The target is peptide-methionine (R)-S-oxide reductase from Rhabditida.

Target sequence: MSRLIGLLKSASRSMAASSRGKSAMDSLGKQDPKQVTSEEWKKVLTPLEYSVAREGGTERPFSGKFDKHFESGLYVCRCCGAQLFKSDAKFKSGCGWPAFSKSVDNDLNIVRLKDTSMGMERVEVRCKQCNAHLGHVFDDGPKETGERYCINSCSIDFEK

Starting minibinder sequence: QDTFTREELEEAFELARRSGNPELERMGEKLEEYYHEVSPGRPEEFEPPEGFAAAFNLLLRLLREQ

Co-folded model of the target and the binder:
Amino acid sequence: MSRLIGLLKSASRSMAASSRGKSAMDSLGKQDPKQVTSEEWKKVLTPLEYSVAREGGTERPFSGKFDKHFESGLYVCRCCGAQLFKSDAKFKSGCGWPAFSKSVDNDLNIVRLKDTSMGMERVEVRCKQCNAHLGHVFDDGPKETGERYCINSCSIDFEK
Amino acid sequence: QDTFTREELEEAFELARRSGNPELERMGEKLEEYYHEVSPGRPEEFEPPEGFAAAFNLLLRLLREQ
């Protein structure tokens, strides 16, 4: 019984990780985002999207289309469509970028990396499936989770 | 530890953005990103961690040397 339940939970998590929304890579005809080259990403992303999501740049604060966006639905990776955040985790933080209190299935499609750039310690978050730079996570979030994911709009898309 | 006014921070970020020097532009962008990430509402005075203060003072020195 418990071994079967473990197998079912593993299979469910594997299906959720492979379930993707529409994204930039759709026009490339590839199923595995890890096989997409940097040159191919340049062809399907705008210059700003490429600079932020692939090169780790930053969109200007308060400039992104999802900064003040609070419709019900799902936020996915702009590059590969991986499920990242649900709208019910989105909140107003005043920082200038979309803010989320938690990710889909406890970072199912998110990896966390130490970021010591400029002598400051932060925790970078990237899409686990395609390695897109998303933003950073902080420990000053709402009481429910204590966490705040601060995410570039140009690294995500929205699906109802 | 240093304390910087919002005006000092924003002026330096603008100068870095307009410097024409890619290294200074990148420094300014990263410091501005951090400032906004940790100080919503952009208070009149910002008391950053030591690392930020060191990097910002370096940026100011390099901008003066331009």

All structures and changes in binding described here were computed, not measured.

In the first trial, the binder bearing K to W at position 30 and A to Y at position 55 was predicted to fall far below the starting design, which remained the baseline. Its K30 had hydrogen-bonded to the backbone of target G56, and its A55 had rested against target M118. The variant could not be placed reliably, perhaps because the large rings lacked room.

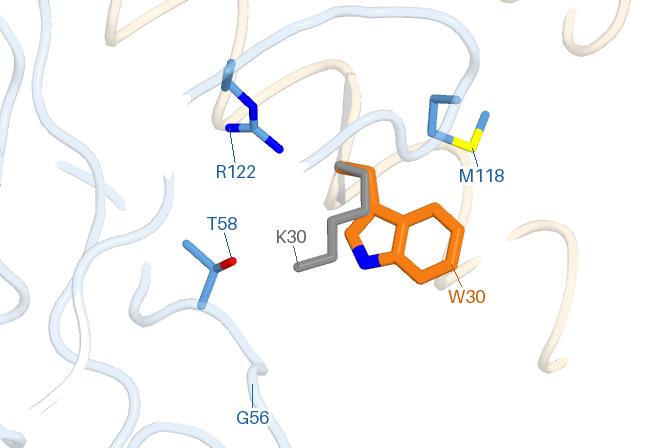
K to W at position 30, overlaid on the earlier pose, with the old side chain gray, the new one orange and target G56, T58, M118 and R122 blue. Dashes in these pictures mark polar contacts in a single prediction; the text follows the consensus of the predictions, so the two can differ.

With Y to L at position 34 and E to G at position 37 in place, predicted binding was far worse, and no dependable pose emerged. Binder Y34 had lain against target M120 and R122. Binder E37 had formed a salt bridge with target R122, hydrogen-bonded to H136 and touched W97 and F138, all work that glycine has no side chain to do.

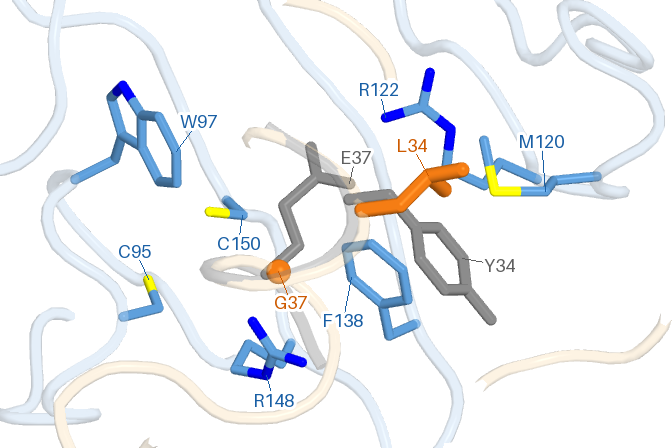
Y to L at position 34 and E to G at position 37, overlaid on the earlier pose near target W97, M120 and R122.

Swapping M to L at position 27 and E to D at position 37 seemed to leave predicted affinity lower. Binder L27 only grazed target M118, where methionine had packed. The shorter D37 kept the salt bridge to target R122 but lost W97 and H136, suggesting that reach matters alongside charge.

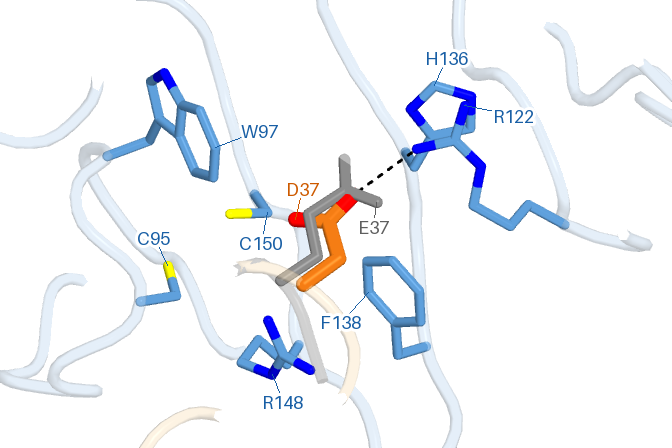
E to D at position 37, with target W97, R122, H136 and F138.

The pairing of R to S at position 17 with A to I at position 55 appeared to hurt modelled binding. Serine scarcely reached target R60, against which arginine had packed. Binder I55 still met target M118, but binder L31 lost target M120, so either loss of packing may have contributed.

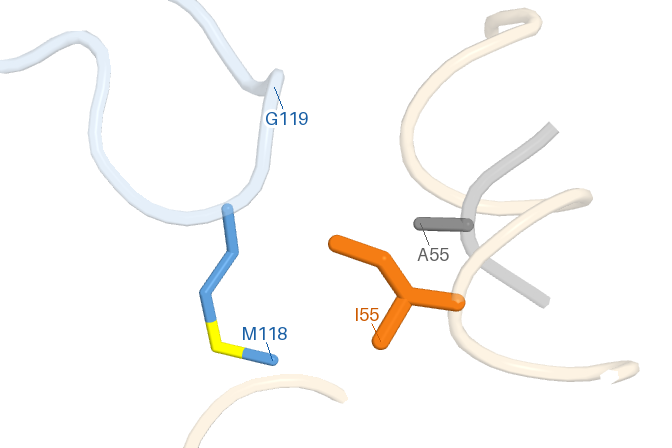
A to I at position 55, with target M118 and G119.

The binder bearing R to Y at position 17 and P to V at position 49 outperformed the baseline in prediction, and both swaps were kept. Tyrosine lay against target R60 without arginine's positive charge, and binder E14 and E32 gained salt bridges to that same residue. Relief of repulsion is a plausible reason, although the binder's loop residue V49, brushing target G119, may have shared the credit.

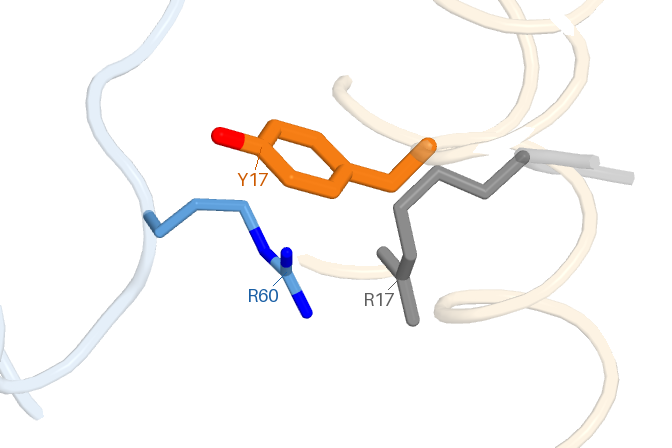
R to Y at position 17, with target R60.

With E to R at position 25 and E to Q at position 29, the binder was predicted to bind better and became the baseline. Before and after, position 25 had no steady target contact and position 29 only skimmed target G57 and T58. Binder K30 lost its hydrogen bond to target G56. These contacts did not explain the gain.

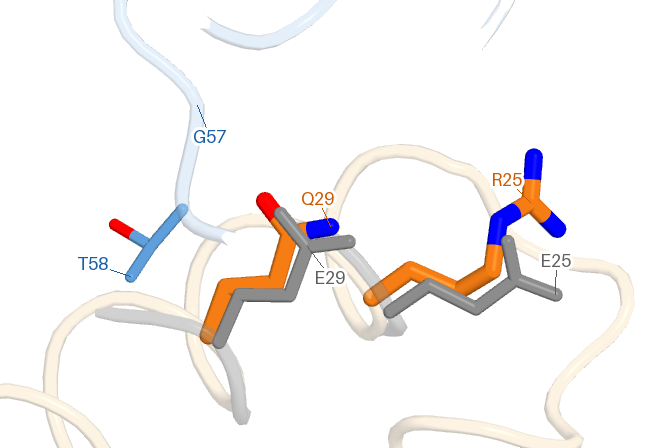
E to R at position 25 and E to Q at position 29, with target G57 and T58.

Swapping L to I at position 31 left computed affinity lower. Leucine, on the binder's second helix, had touched both target M118 and M120, whereas isoleucine met only M118. The two are equally large, so branching closer to the backbone probably fitted the methionine pair less well.

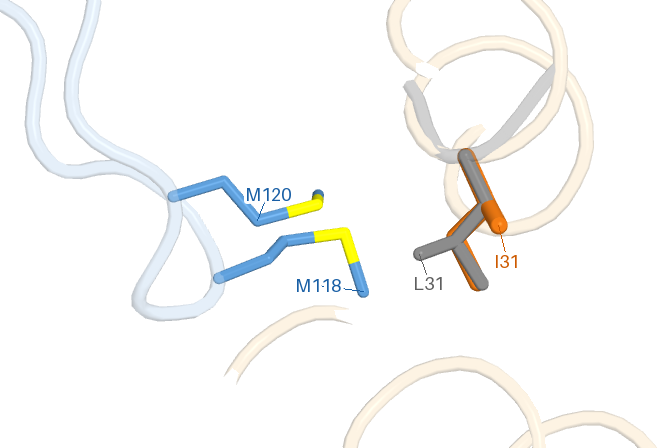
L to I at position 31, with target M118 and M120.

The next swap, E to K at position 14, appeared to hurt predicted binding badly. Glutamate on the binder's first helix had formed a salt bridge with target R60, but lysine found no steady partner. Binder E32 also stopped packing against that arginine. Reversing the charge likely unsettled the arrangement around it.

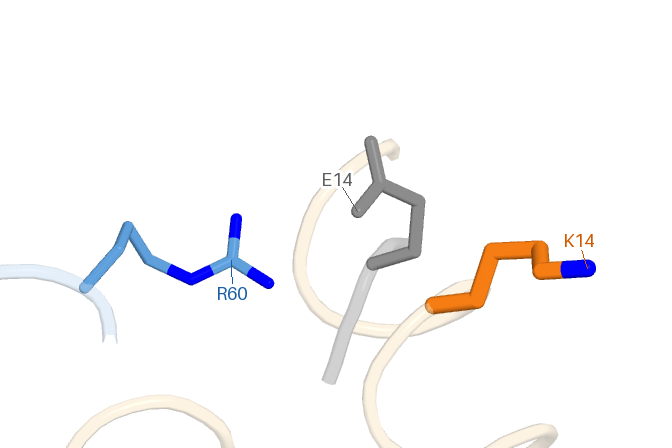
E to K at position 14, with target R60.

The binder bearing E to R at position 14 and E to L at position 37 was predicted to trail the baseline by a wide margin, and its placement was uncertain. The swaps removed acidic partners of both target R60 and R122, plausibly loosening two anchors at once.

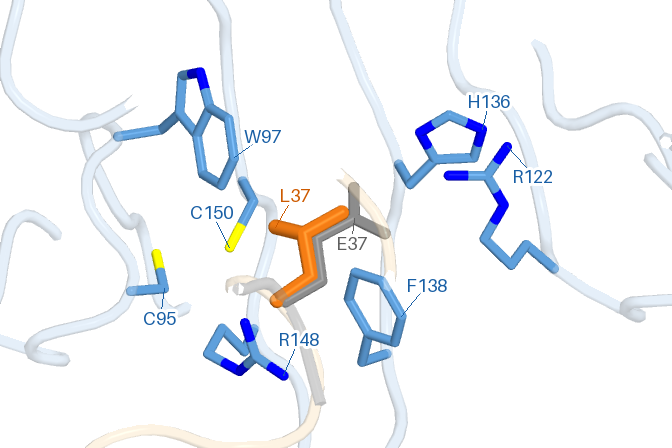
E to L at position 37, with target W97, R122, H136 and F138.

With F to L at position 52, in the binder's third helix, modelled binding was far worse. Leucine still touched target M120, but binder L31 lost that methionine, Y34 lost target R122, and E37 lost its hydrogen bond to target H136. New contacts with target F62 did not compensate. Phenylalanine's shape may have helped hold the second helix in position.

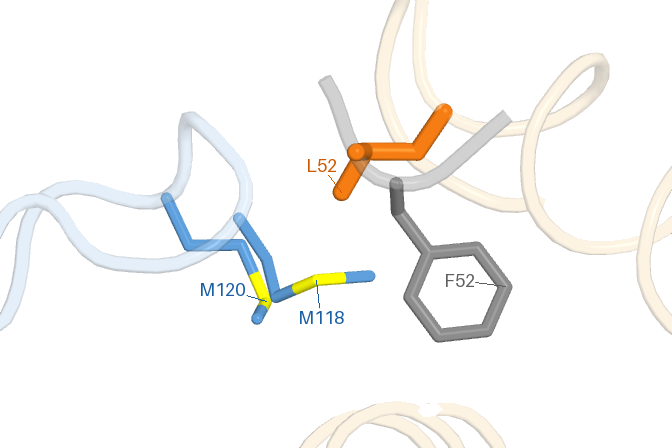
F to L at position 52, with target M118 and M120.

Swapping Y to L at position 34 and F to W at position 52 left expected affinity much lower. Both new residues met target M120, L34 also touched target M118 and R122, and W52 made a backbone hydrogen bond to target M118. Despite the added contacts, binder L31 again lost target M120, hinting that the fit around this methionine counted for more.

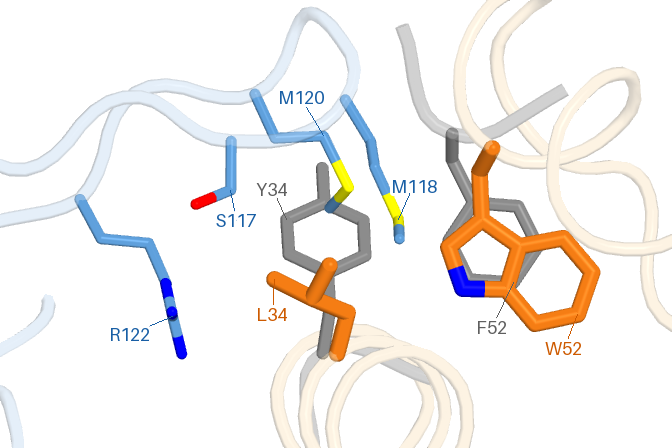
Y to L at position 34 and F to W at position 52, with target M118, M120 and R122.

Together, L to R at position 31 and E to D at position 33 hurt predicted binding severely, leaving no trustworthy pose. Binder E33 had hydrogen-bonded to target T58, leaned on W97 and paired with R122. Aspartate may have been too short for this, while arginine put a charge where leucine had met the target's nonpolar methionines.

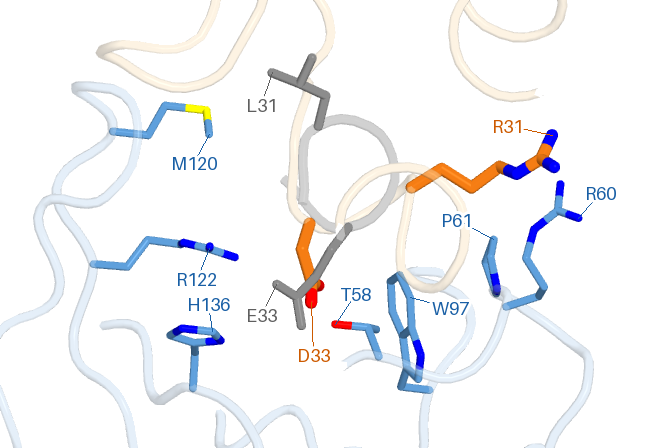
L to R at position 31 and E to D at position 33, overlaid on the earlier pose near target T58, W97, M120 and R122.

The binder bearing H to Y at position 36 was predicted to outperform the baseline and replaced it. Tyrosine kept histidine's contacts with target P61 and W97 and added F62, so the larger ring probably covered this nonpolar patch better. In the adjoining binder loop, P40 gained contact with target R148, and G41 formed a backbone hydrogen bond with target G94.

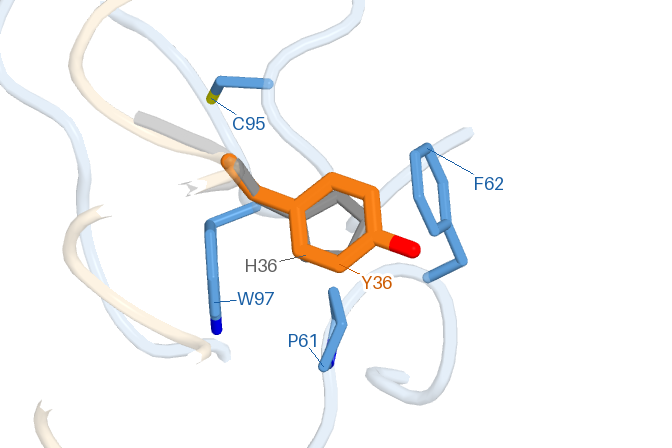
H to Y at position 36, with target P61, F62 and W97.

With Y to D at position 17 and E to L at position 37 in place, computed binding was worse. Binder D17 gained a salt bridge to target R60. L37 nestled against target C95, W97, F138 and C150, but gave up glutamate's bonds to R122 and H136. Those polar losses may have outweighed the gains, though neither swap was tested alone.

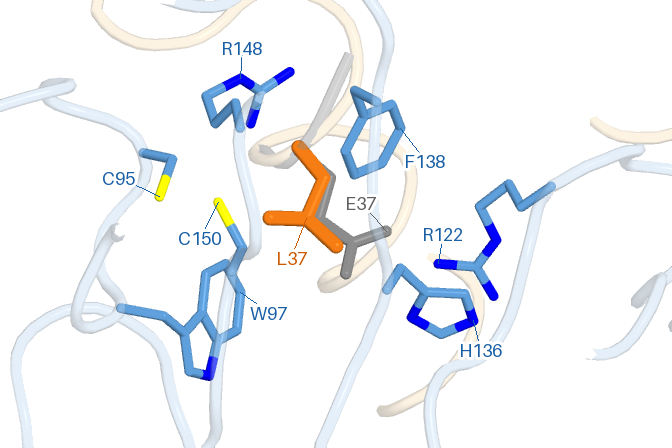
E to L at position 37, with target C95, W97, R122, H136, F138 and C150.

Swapping E to L at position 33 and A to I at position 55 left predicted affinity far lower, with no convincing bound arrangement. Leucine could not reproduce glutamate's polar bonds to target T58 and R122. Since binder I55 had been accommodated in an earlier pose, position 33 was the likelier cause.

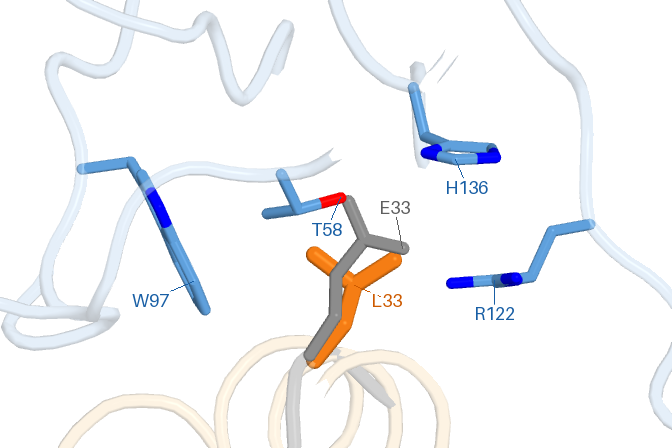
E to L at position 33, with target T58, W97 and R122.

The swap of V to F at position 49 seemed to hurt modelled binding greatly. Phenylalanine pressed against target G119 and M120, which valine had only brushed, but binder F52 lost its contact with M120. The new ring may have displaced a more useful one.

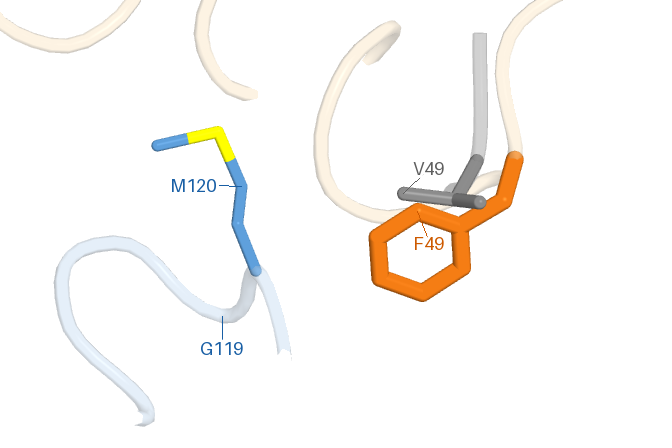
V to F at position 49, with target G119 and M120.

The best design overall carried R to Y at position 17, E to R at position 25, E to Q at position 29, H to Y at position 36 and P to V at position 49. It was predicted to bind far better than the start, with a confidently modelled interface.

Final sequence: QDTFTREELEEAFELAYRSGNPELRRMGQKLEEYYYEVSPGRPEEFEPVEGFAAAFNLLLRLLREQ

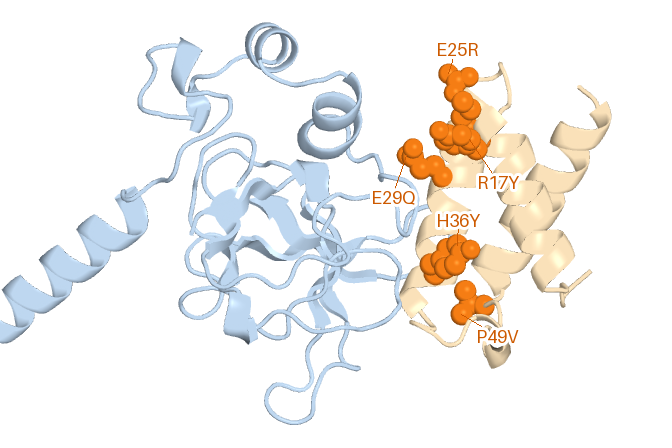
The final complex, with the target pale blue, the binder pale orange and side chains that differ from the start as orange spheres.

The predictions favor a binder whose second helix carries most of the interface. Glutamates at positions 33 and 37 pair with target R122, pack against W97 and hydrogen-bond to T58 and H136 respectively, while tyrosine at position 36 covers target P61, F62 and W97. Target M118 and M120 appear to want a closely fitted nonpolar surface, built around binder L31 and F52 with M27, Y34 and A55 alongside. Target R60 is well served by glutamates at binder positions 14 and 32 and, less certainly, an uncharged ring at 17.

The predictions argue against a positive charge at binder position 14, isoleucine at 31, leucine at 52 and a bulky ring at 49. Shorter or nonpolar residues at 33 and 37 also look unfavorable, though they were tried only alongside other swaps. A new contact deserves caution whenever it costs an established one at target M120 or R122.